Engineer: The target is a plant L-dopachrome isomerase, or possibly one domain of it: MPILTISTNTSVDSSTSFYILQEATAAVARVLGKPESSMMVLLNDRVPILFGGSREAAAYGELVSIGAIAPDSNRKVSKALAGILESRLSVPPSRFYIKFYDVKGSNVGYNGSTY

The starting design is a 63-residue minibinder: SLTRDDYLNLKFARMMKELAAEDRREREARRAAGEPTPADEAANLPDYVEILIQGRWVKVTFN

Predicted complex (target, then binder):
Amino acid sequence: MPILTISTNTSVDSSTSFYILQEATAAVARVLGKPESSMMVLLNDRVPILFGGSREAAAYGELVSIGAIAPDSNRKVSKALAGILESRLSVPPSRFYIKFYDVKGSNVGYNGSTY
Amino acid sequence: SLTRDDYLNLKFARMMKELAAEDRREREARRAAGEPTPADEAANLPDYVEILIQGRWVKVTFN
């Protein structure tokens, strides 16, 4: 179970969102060693962002996972997502932050229960 | 006659191949050093990625 949320101040049309959602799913699942069927990816566009006093293209991500959060996997996810967002949204990697959360299954609700 | 999306999809497939190659090298290096390799929670991740090229789904294998 990984949950990825991405927020950006750029506008994202439906075609671009389709590719980002699919690419982020494939990349994160690969790096974490988790099935794509258990992943959720959320993409919020036109979110106001000020980074370093600038309103230029930027993005913020959060990855929540039951395990597989570690320095090596975090580094690979950060790089993969930065590449996707640069290709699809022209967000420079230098204007992309992501946080990683390793959570217990009991702190994740799904299907009316917890993990 | 590739579109911009076709080029971006190919770029993504290249990234995925690099991720898979890095994982293979890391597992091989651990094995050669006599170190255990961690088991993935999701056994048997696919050895490919599917991308859309000129309106058709194409399977790109990680060899």

How does it sit?

Analyst: Its first helix lies across two target helices. Binder Phe12, Met15 and Met16 cover a largely nonpolar patch that includes target Ala26, Ala27, Ala80 and Ile84. On either side, binder Asp5 and Glu26 form salt bridges with target Arg88 and Lys76, while a binder loop rests against target Arg30. All structures and binding effects here are computed, not measured.

Engineer: What does Leu8→Phe do in the binder's first helix?

Analyst: Predicted affinity decreases. Leucine rests against target Arg88, and the ring also reaches Ser87, but binder Trp57 loses target Phe18. The extra bulk may shift how the binder sits.

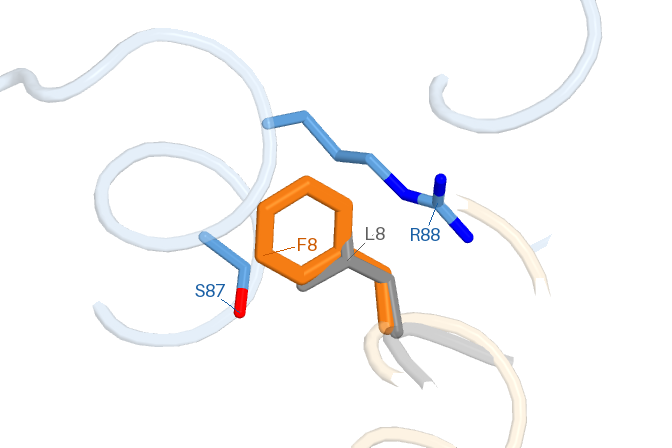
Leu8→Phe beside target Ser87 and Arg88, with the old side chain gray, the new one orange and target residues blue. Each close-up shows one of several predicted models, with close polar atoms joined by dashes; the text follows the consensus of the predictions, so the two can differ.

Engineer: And Glu41→Asp in the second helix, with Phe62→Asn near the C-terminus?

Analyst: The pair ranks lower. The shorter aspartate loses the salt bridge to target Lys34, and asparagine only grazes target Arg30, where the ring had packed. Either loss could matter.

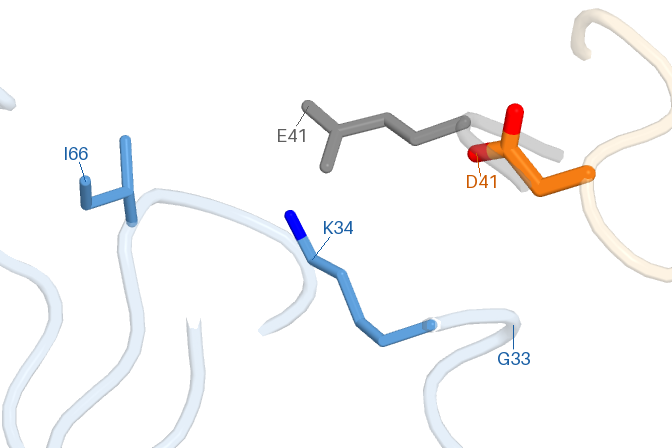
Glu41→Asp with target Gly33, Lys34 and Ile66.

Engineer: What about Asn9→Ser in the first helix?

Analyst: The calculation favors it, so it enters the parent sequence, the best design so far. Serine gives up contact with target Tyr19 but keeps the hydrogen bond to Arg88. Binder Phe12 gains target Ala27 and binder Glu22 pairs with target Arg75, suggesting that a smaller side chain lets the helix settle better.

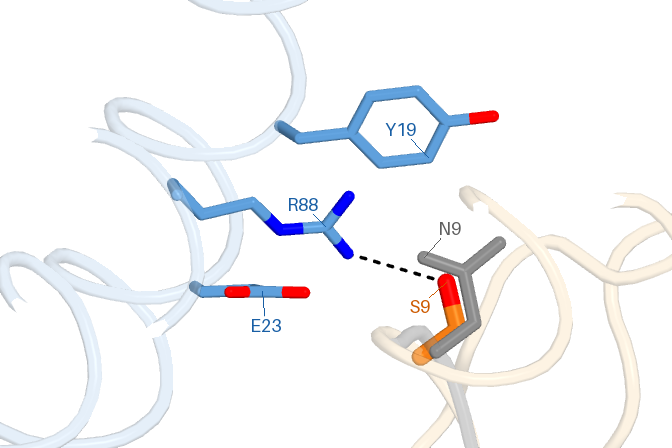
Asn9→Ser with target Tyr19, Glu23 and Arg88.

Engineer: How do Asp5→Phe and Met16→Phe fare in that helix?

Analyst: They are expected to reduce affinity. Binder Phe5 lies against target Ser15 and Tyr19 but cannot keep the salt bridge to Arg88. Phe16 touches the same residues as methionine, while binder Pro46 and Phe62 lose target Arg30. Lost charge pairing or crowding could be responsible.

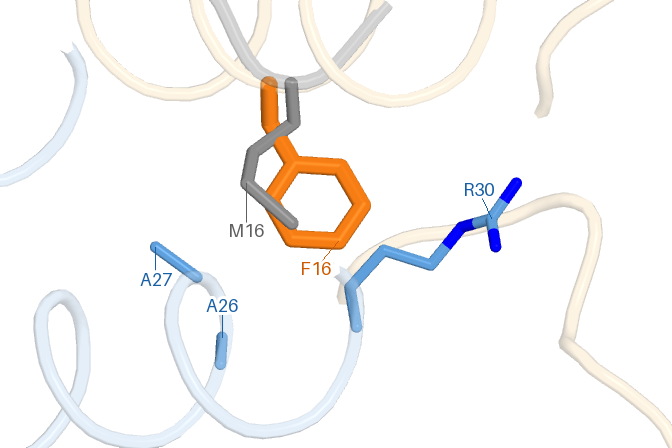
Met16→Phe with target Ala26, Ala27 and Arg30.

Engineer: What happens with Phe62→Glu?

Analyst: It ranks below the parent sequence. Glutamate still lies against target Arg30 and adds a salt bridge, but binder Met16 loses target Ala26. An exposed ion pair may not repay the loss of an aromatic ring.

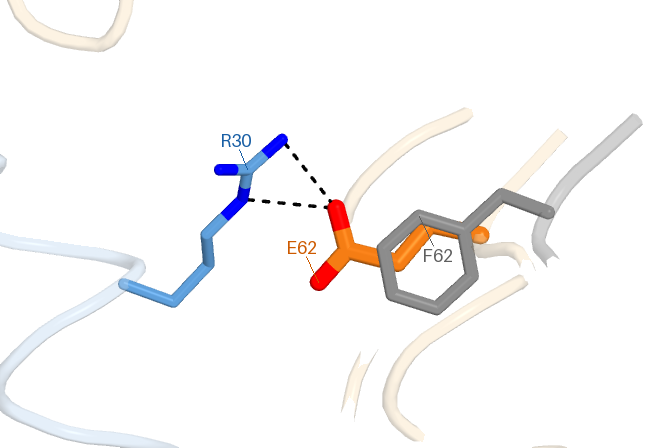
Phe62→Glu with target Arg30.

Engineer: And Asp5→Asn with Glu22→Leu, both in the first helix?

Analyst: Predicted affinity is about the same, so neither is kept. Asparagine stays on target Tyr19 and replaces the Arg88 salt bridge with a hydrogen bond. Leucine keeps contact with target Lys76 but loses the bridge to Arg75. Neither charge appears essential.

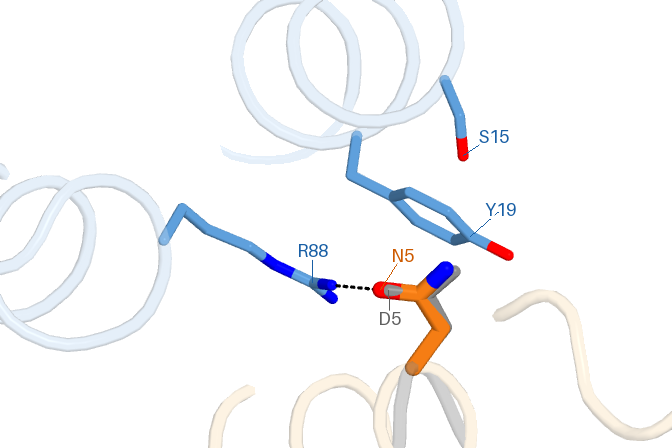
Asp5→Asn with target Ser15, Tyr19 and Arg88.

Engineer: What does Leu8→Ala do?

Analyst: The ranking holds level, and leucine stays. Alanine drops target Ser87 but still touches Arg88, so leucine's extra carbons seem to contribute little.

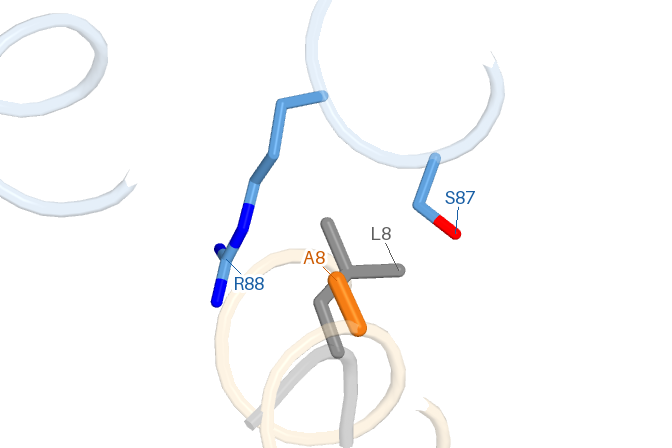
Leu8→Ala with target Ser87 and Arg88.

Engineer: How about Pro36→Ala in a loop, with Leu52→Pro in the first strand?

Analyst: Predicted affinity increases, and both join the parent sequence. Position 36 has no stable target contact either way. Proline at 52 keeps target Tyr19 but releases Phe18, and binder Leu8 and Lys11 let go of target Ser87. These contacts don't explain the gain, which could come from either mutation.

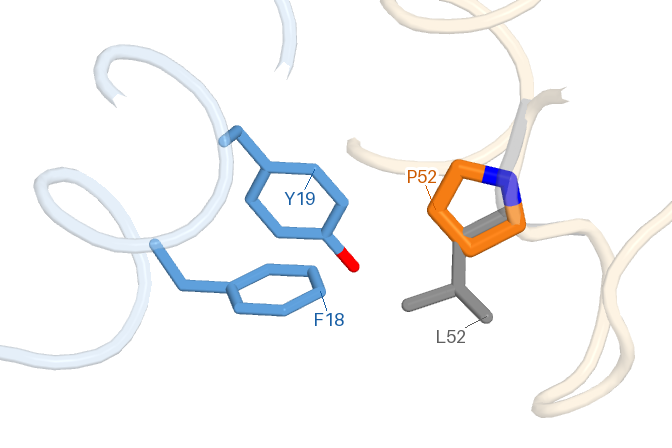
Leu52→Pro with target Phe18 and Tyr19.

Engineer: What about Arg4→Asp in the first helix, with Leu45→Glu in a loop?

Analyst: The calculation is essentially indifferent, and the parent sequence stands. Arginine only brushes target Ser87, and aspartate makes no lasting contact. Glutamate loosens leucine's packing against target Arg30 without forming a salt bridge, while binder Lys11 regains its hydrogen bond to target Ser87.

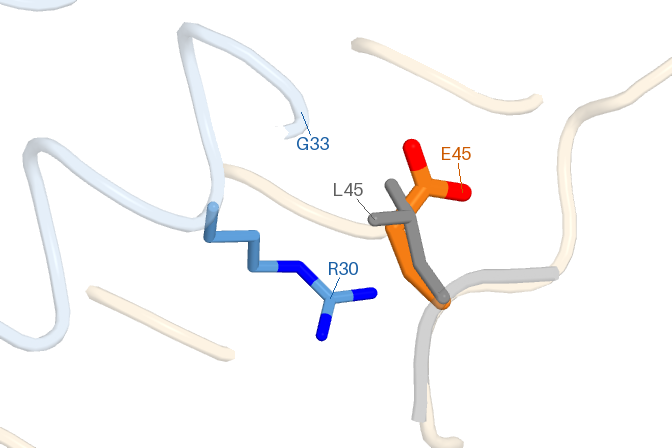
Leu45→Glu with target Arg30 and Gly33.

Engineer: And Leu8→Gln with Pro52→Met?

Analyst: That combination is disfavored by the calculation. Glutamine adds hydrogen bonds to target Arg88 and the Ser87 backbone, and methionine reaches target Phe18 as well as Tyr19. The added contacts don't account for the decline, and neither mutation can be singled out.

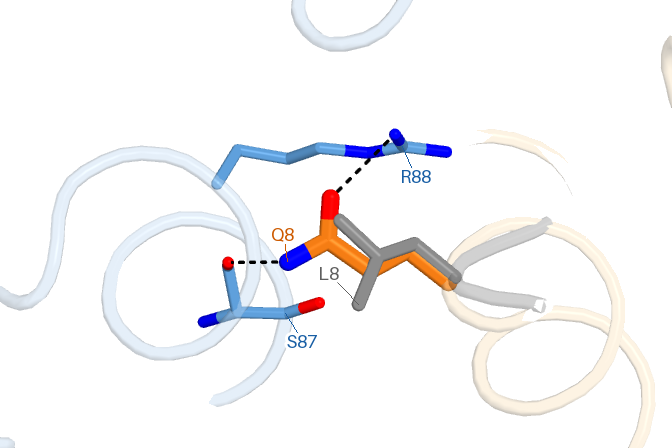
Leu8→Gln with target Ser87 and Arg88.

Engineer: What does Leu19→Ile do in the first helix?

Analyst: It is expected to enhance affinity and is carried forward. In the parent sequence, leucine only skims target Val31, Lys76 and Ala80. Isoleucine packs against Lys76, Lys79 and Ala80, and binder Asp23 gains a salt bridge to target Arg30. Branching nearer the backbone probably suits this surface, where the lysines' hydrocarbon stems offer nonpolar contact.

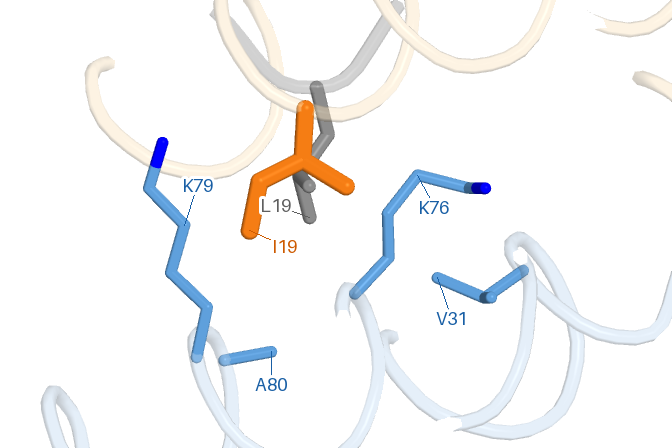
Leu19→Ile with target Val31, Lys76, Lys79 and Ala80.

Engineer: How does Phe12→Met in the first helix fare with Ala42→Phe in the second?

Analyst: Predicted affinity decreases sharply. Binder Phe12 spans target Glu23, Ala26, Ala27 and Ile84, whereas methionine keeps only Glu23. Ala42 just grazes target Gly33, and its replacement finds no stable partner. Losing the broad ring over the nonpolar patch is a likely cause, though the step doesn't isolate it.

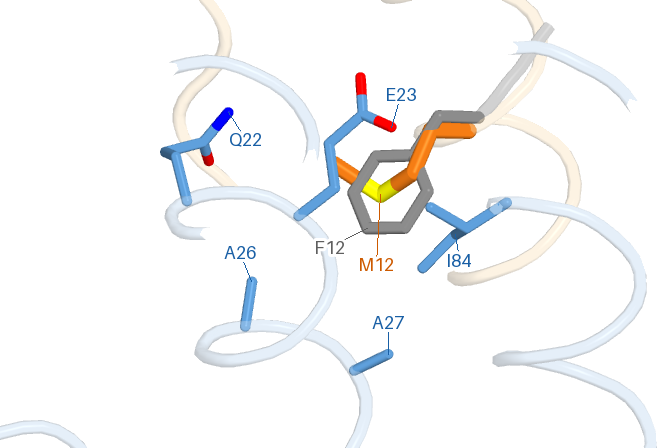
Phe12→Met with target Gln22, Glu23, Ala26, Ala27 and Ile84.

Engineer: And the loop mutations Ala43→His and Asn44→Ser?

Analyst: Together they rank far lower. Where alanine brushes target Gly33, histidine packs against it and hydrogen-bonds to the target Arg30 backbone. But serine loses Asn44's backbone-to-backbone hydrogen bond with Gly33, and binder Asp23 loses its bridge to target Arg30. The loop may be rearranging at the helix's expense.

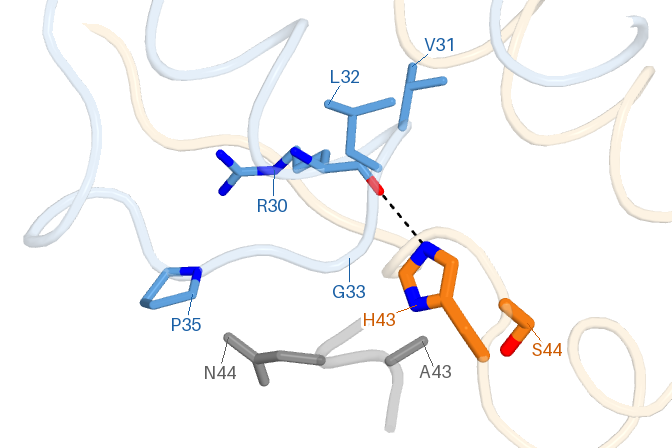
Ala43→His and Asn44→Ser with target Arg30, Val31, Leu32, Gly33 and Pro35.

Engineer: What about Pro46→Ile in the same loop?

Analyst: The calculation disfavors it. Isoleucine keeps the backbone hydrogen bond to target Arg30 and adds packing there, yet binder Glu22 and Glu26 stop packing against target Lys76 and Asp72, respectively. Proline's rigidity may help hold the arrangement.

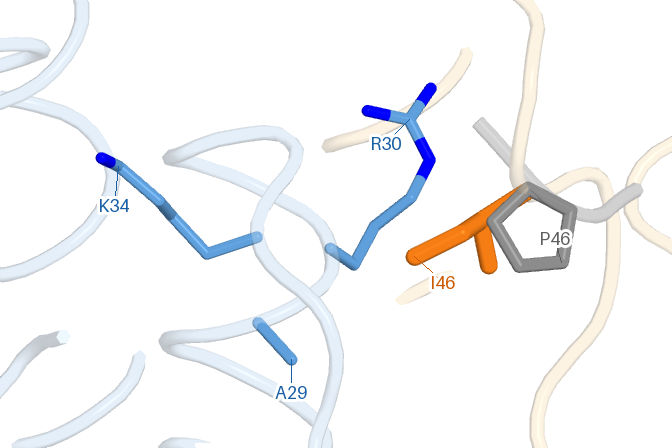
Pro46→Ile with target Ala29, Arg30 and Lys34.

Engineer: What happens with Ile19→Tyr?

Analyst: It is expected to reduce affinity. The ring keeps target Lys76 but trades Lys79 and Ala80 for Arg30 and Val31. Binder Glu22 and Asp23 lose their bridges to target Arg75 and Arg30, so tyrosine is probably too bulky here.

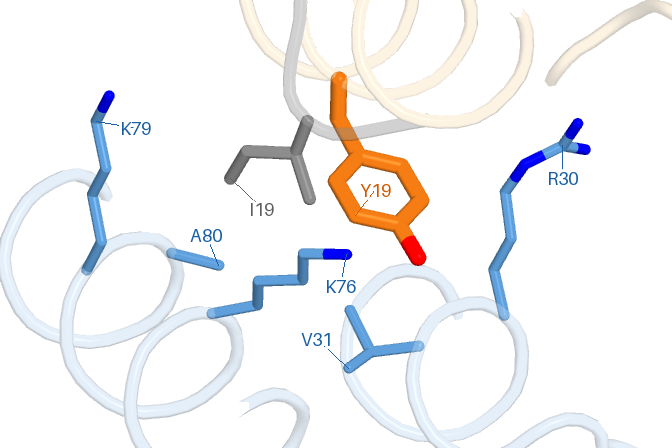
Ile19→Tyr with target Arg30, Val31, Lys76, Lys79 and Ala80.

Engineer: And Ile19→Val?

Analyst: It ranks alongside the parent sequence, which keeps isoleucine. Valine retains only target Lys76. Both residues branch next to the backbone, so that compact shape may matter more than reaching Lys79 and Ala80.

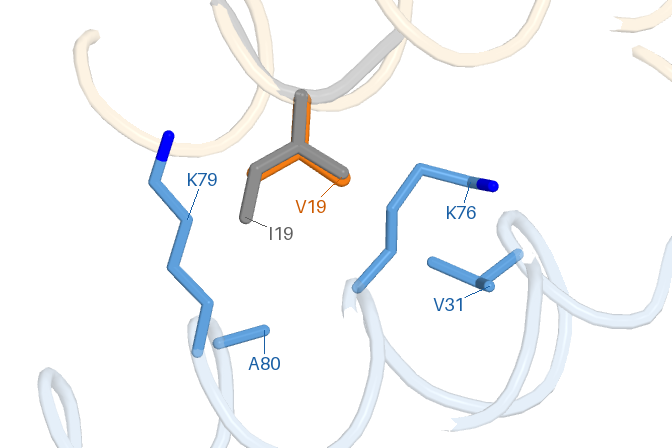
Ile19→Val with target Val31, Lys76, Lys79 and Ala80.

Engineer: What if Asp5→Asn accompanies Ile19→Val?

Analyst: Predicted affinity hardly changes, and neither is adopted. Asparagine again hydrogen-bonds to target Arg88, and valine rests on target Lys76. With valine neutral by itself, the charge at binder position 5 looks dispensable.

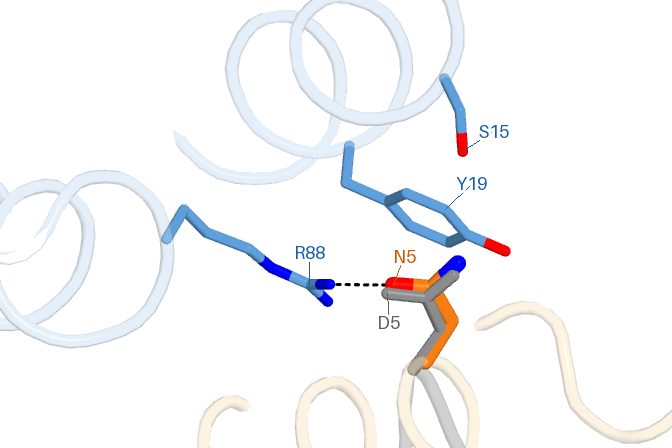
Asp5→Asn with target Ser15, Tyr19 and Arg88.

Engineer: What does Arg27→Gln do in the first helix?

Analyst: It ranks far below the parent sequence. Binder Arg27 hydrogen-bonds to the backbone of target Val31, despite lying near the like-charged target Arg30. Glutamine has no stable target contact, and binder Ile19 loses target Lys76, Lys79 and Ala80. The long arginine seems to anchor this part of the helix.

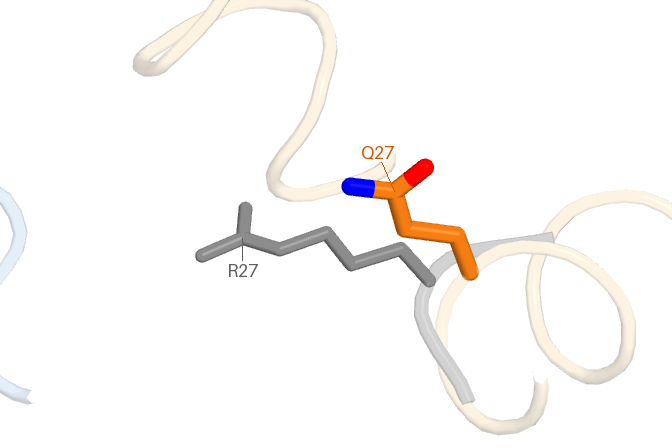
Arg27→Gln with the old binder laid onto the new pose, where no target residue is close enough to be drawn.

Engineer: Which design comes out best overall?

Analyst: The one carrying Asn9→Ser, Leu19→Ile, Pro36→Ala and Leu52→Pro. It ranks far higher than the start, with a confidently predicted interface: SLTRDDYLSLKFARMMKEIAAEDRREREARRAAGEATPADEAANLPDYVEIPIQGRWVKVTFN

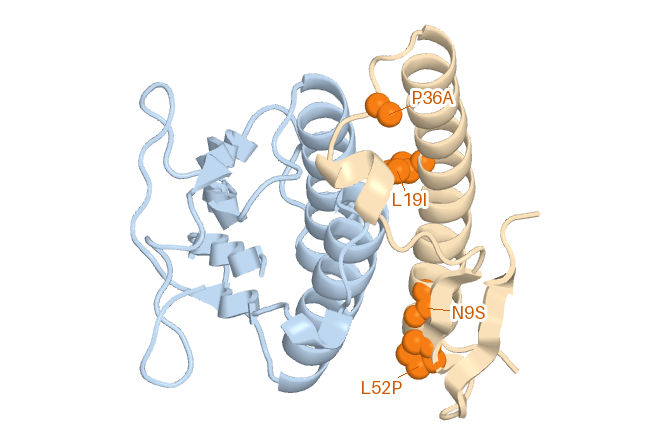
The final complex, with the target pale blue, the binder pale orange and side chains that differ from the start as orange spheres.

Engineer: So what does this target want from a binder?

Analyst: The predictions favor a helix with a nonpolar core. Binder Phe12 covers target Ala26, Ala27 and Ile84, supported by the methionines at 15 and 16, though its role is inferred from a paired mutation. Binder position 19 suits compact, branched isoleucine or valine against target Lys76.

Around that core, the calculation prefers a small hydrogen-bonding serine at binder position 9 for target Arg88, and arginine at 27 to reach the target Val31 backbone. Binder acids at 22, 23 and 26 complement target Arg75 and Lys76, although the charges at 5 and 22 appear replaceable. Beside target Arg30 and Gly33, the predictions favor keeping the binder loop's Ala43, Asn44 and Pro46.

They disfavor phenylalanine at binder position 8, tyrosine at 19, and glutamate in place of Phe62. An added local contact is a poor guide by itself, since several lower-ranked designs gain one while losing contacts elsewhere along the helix.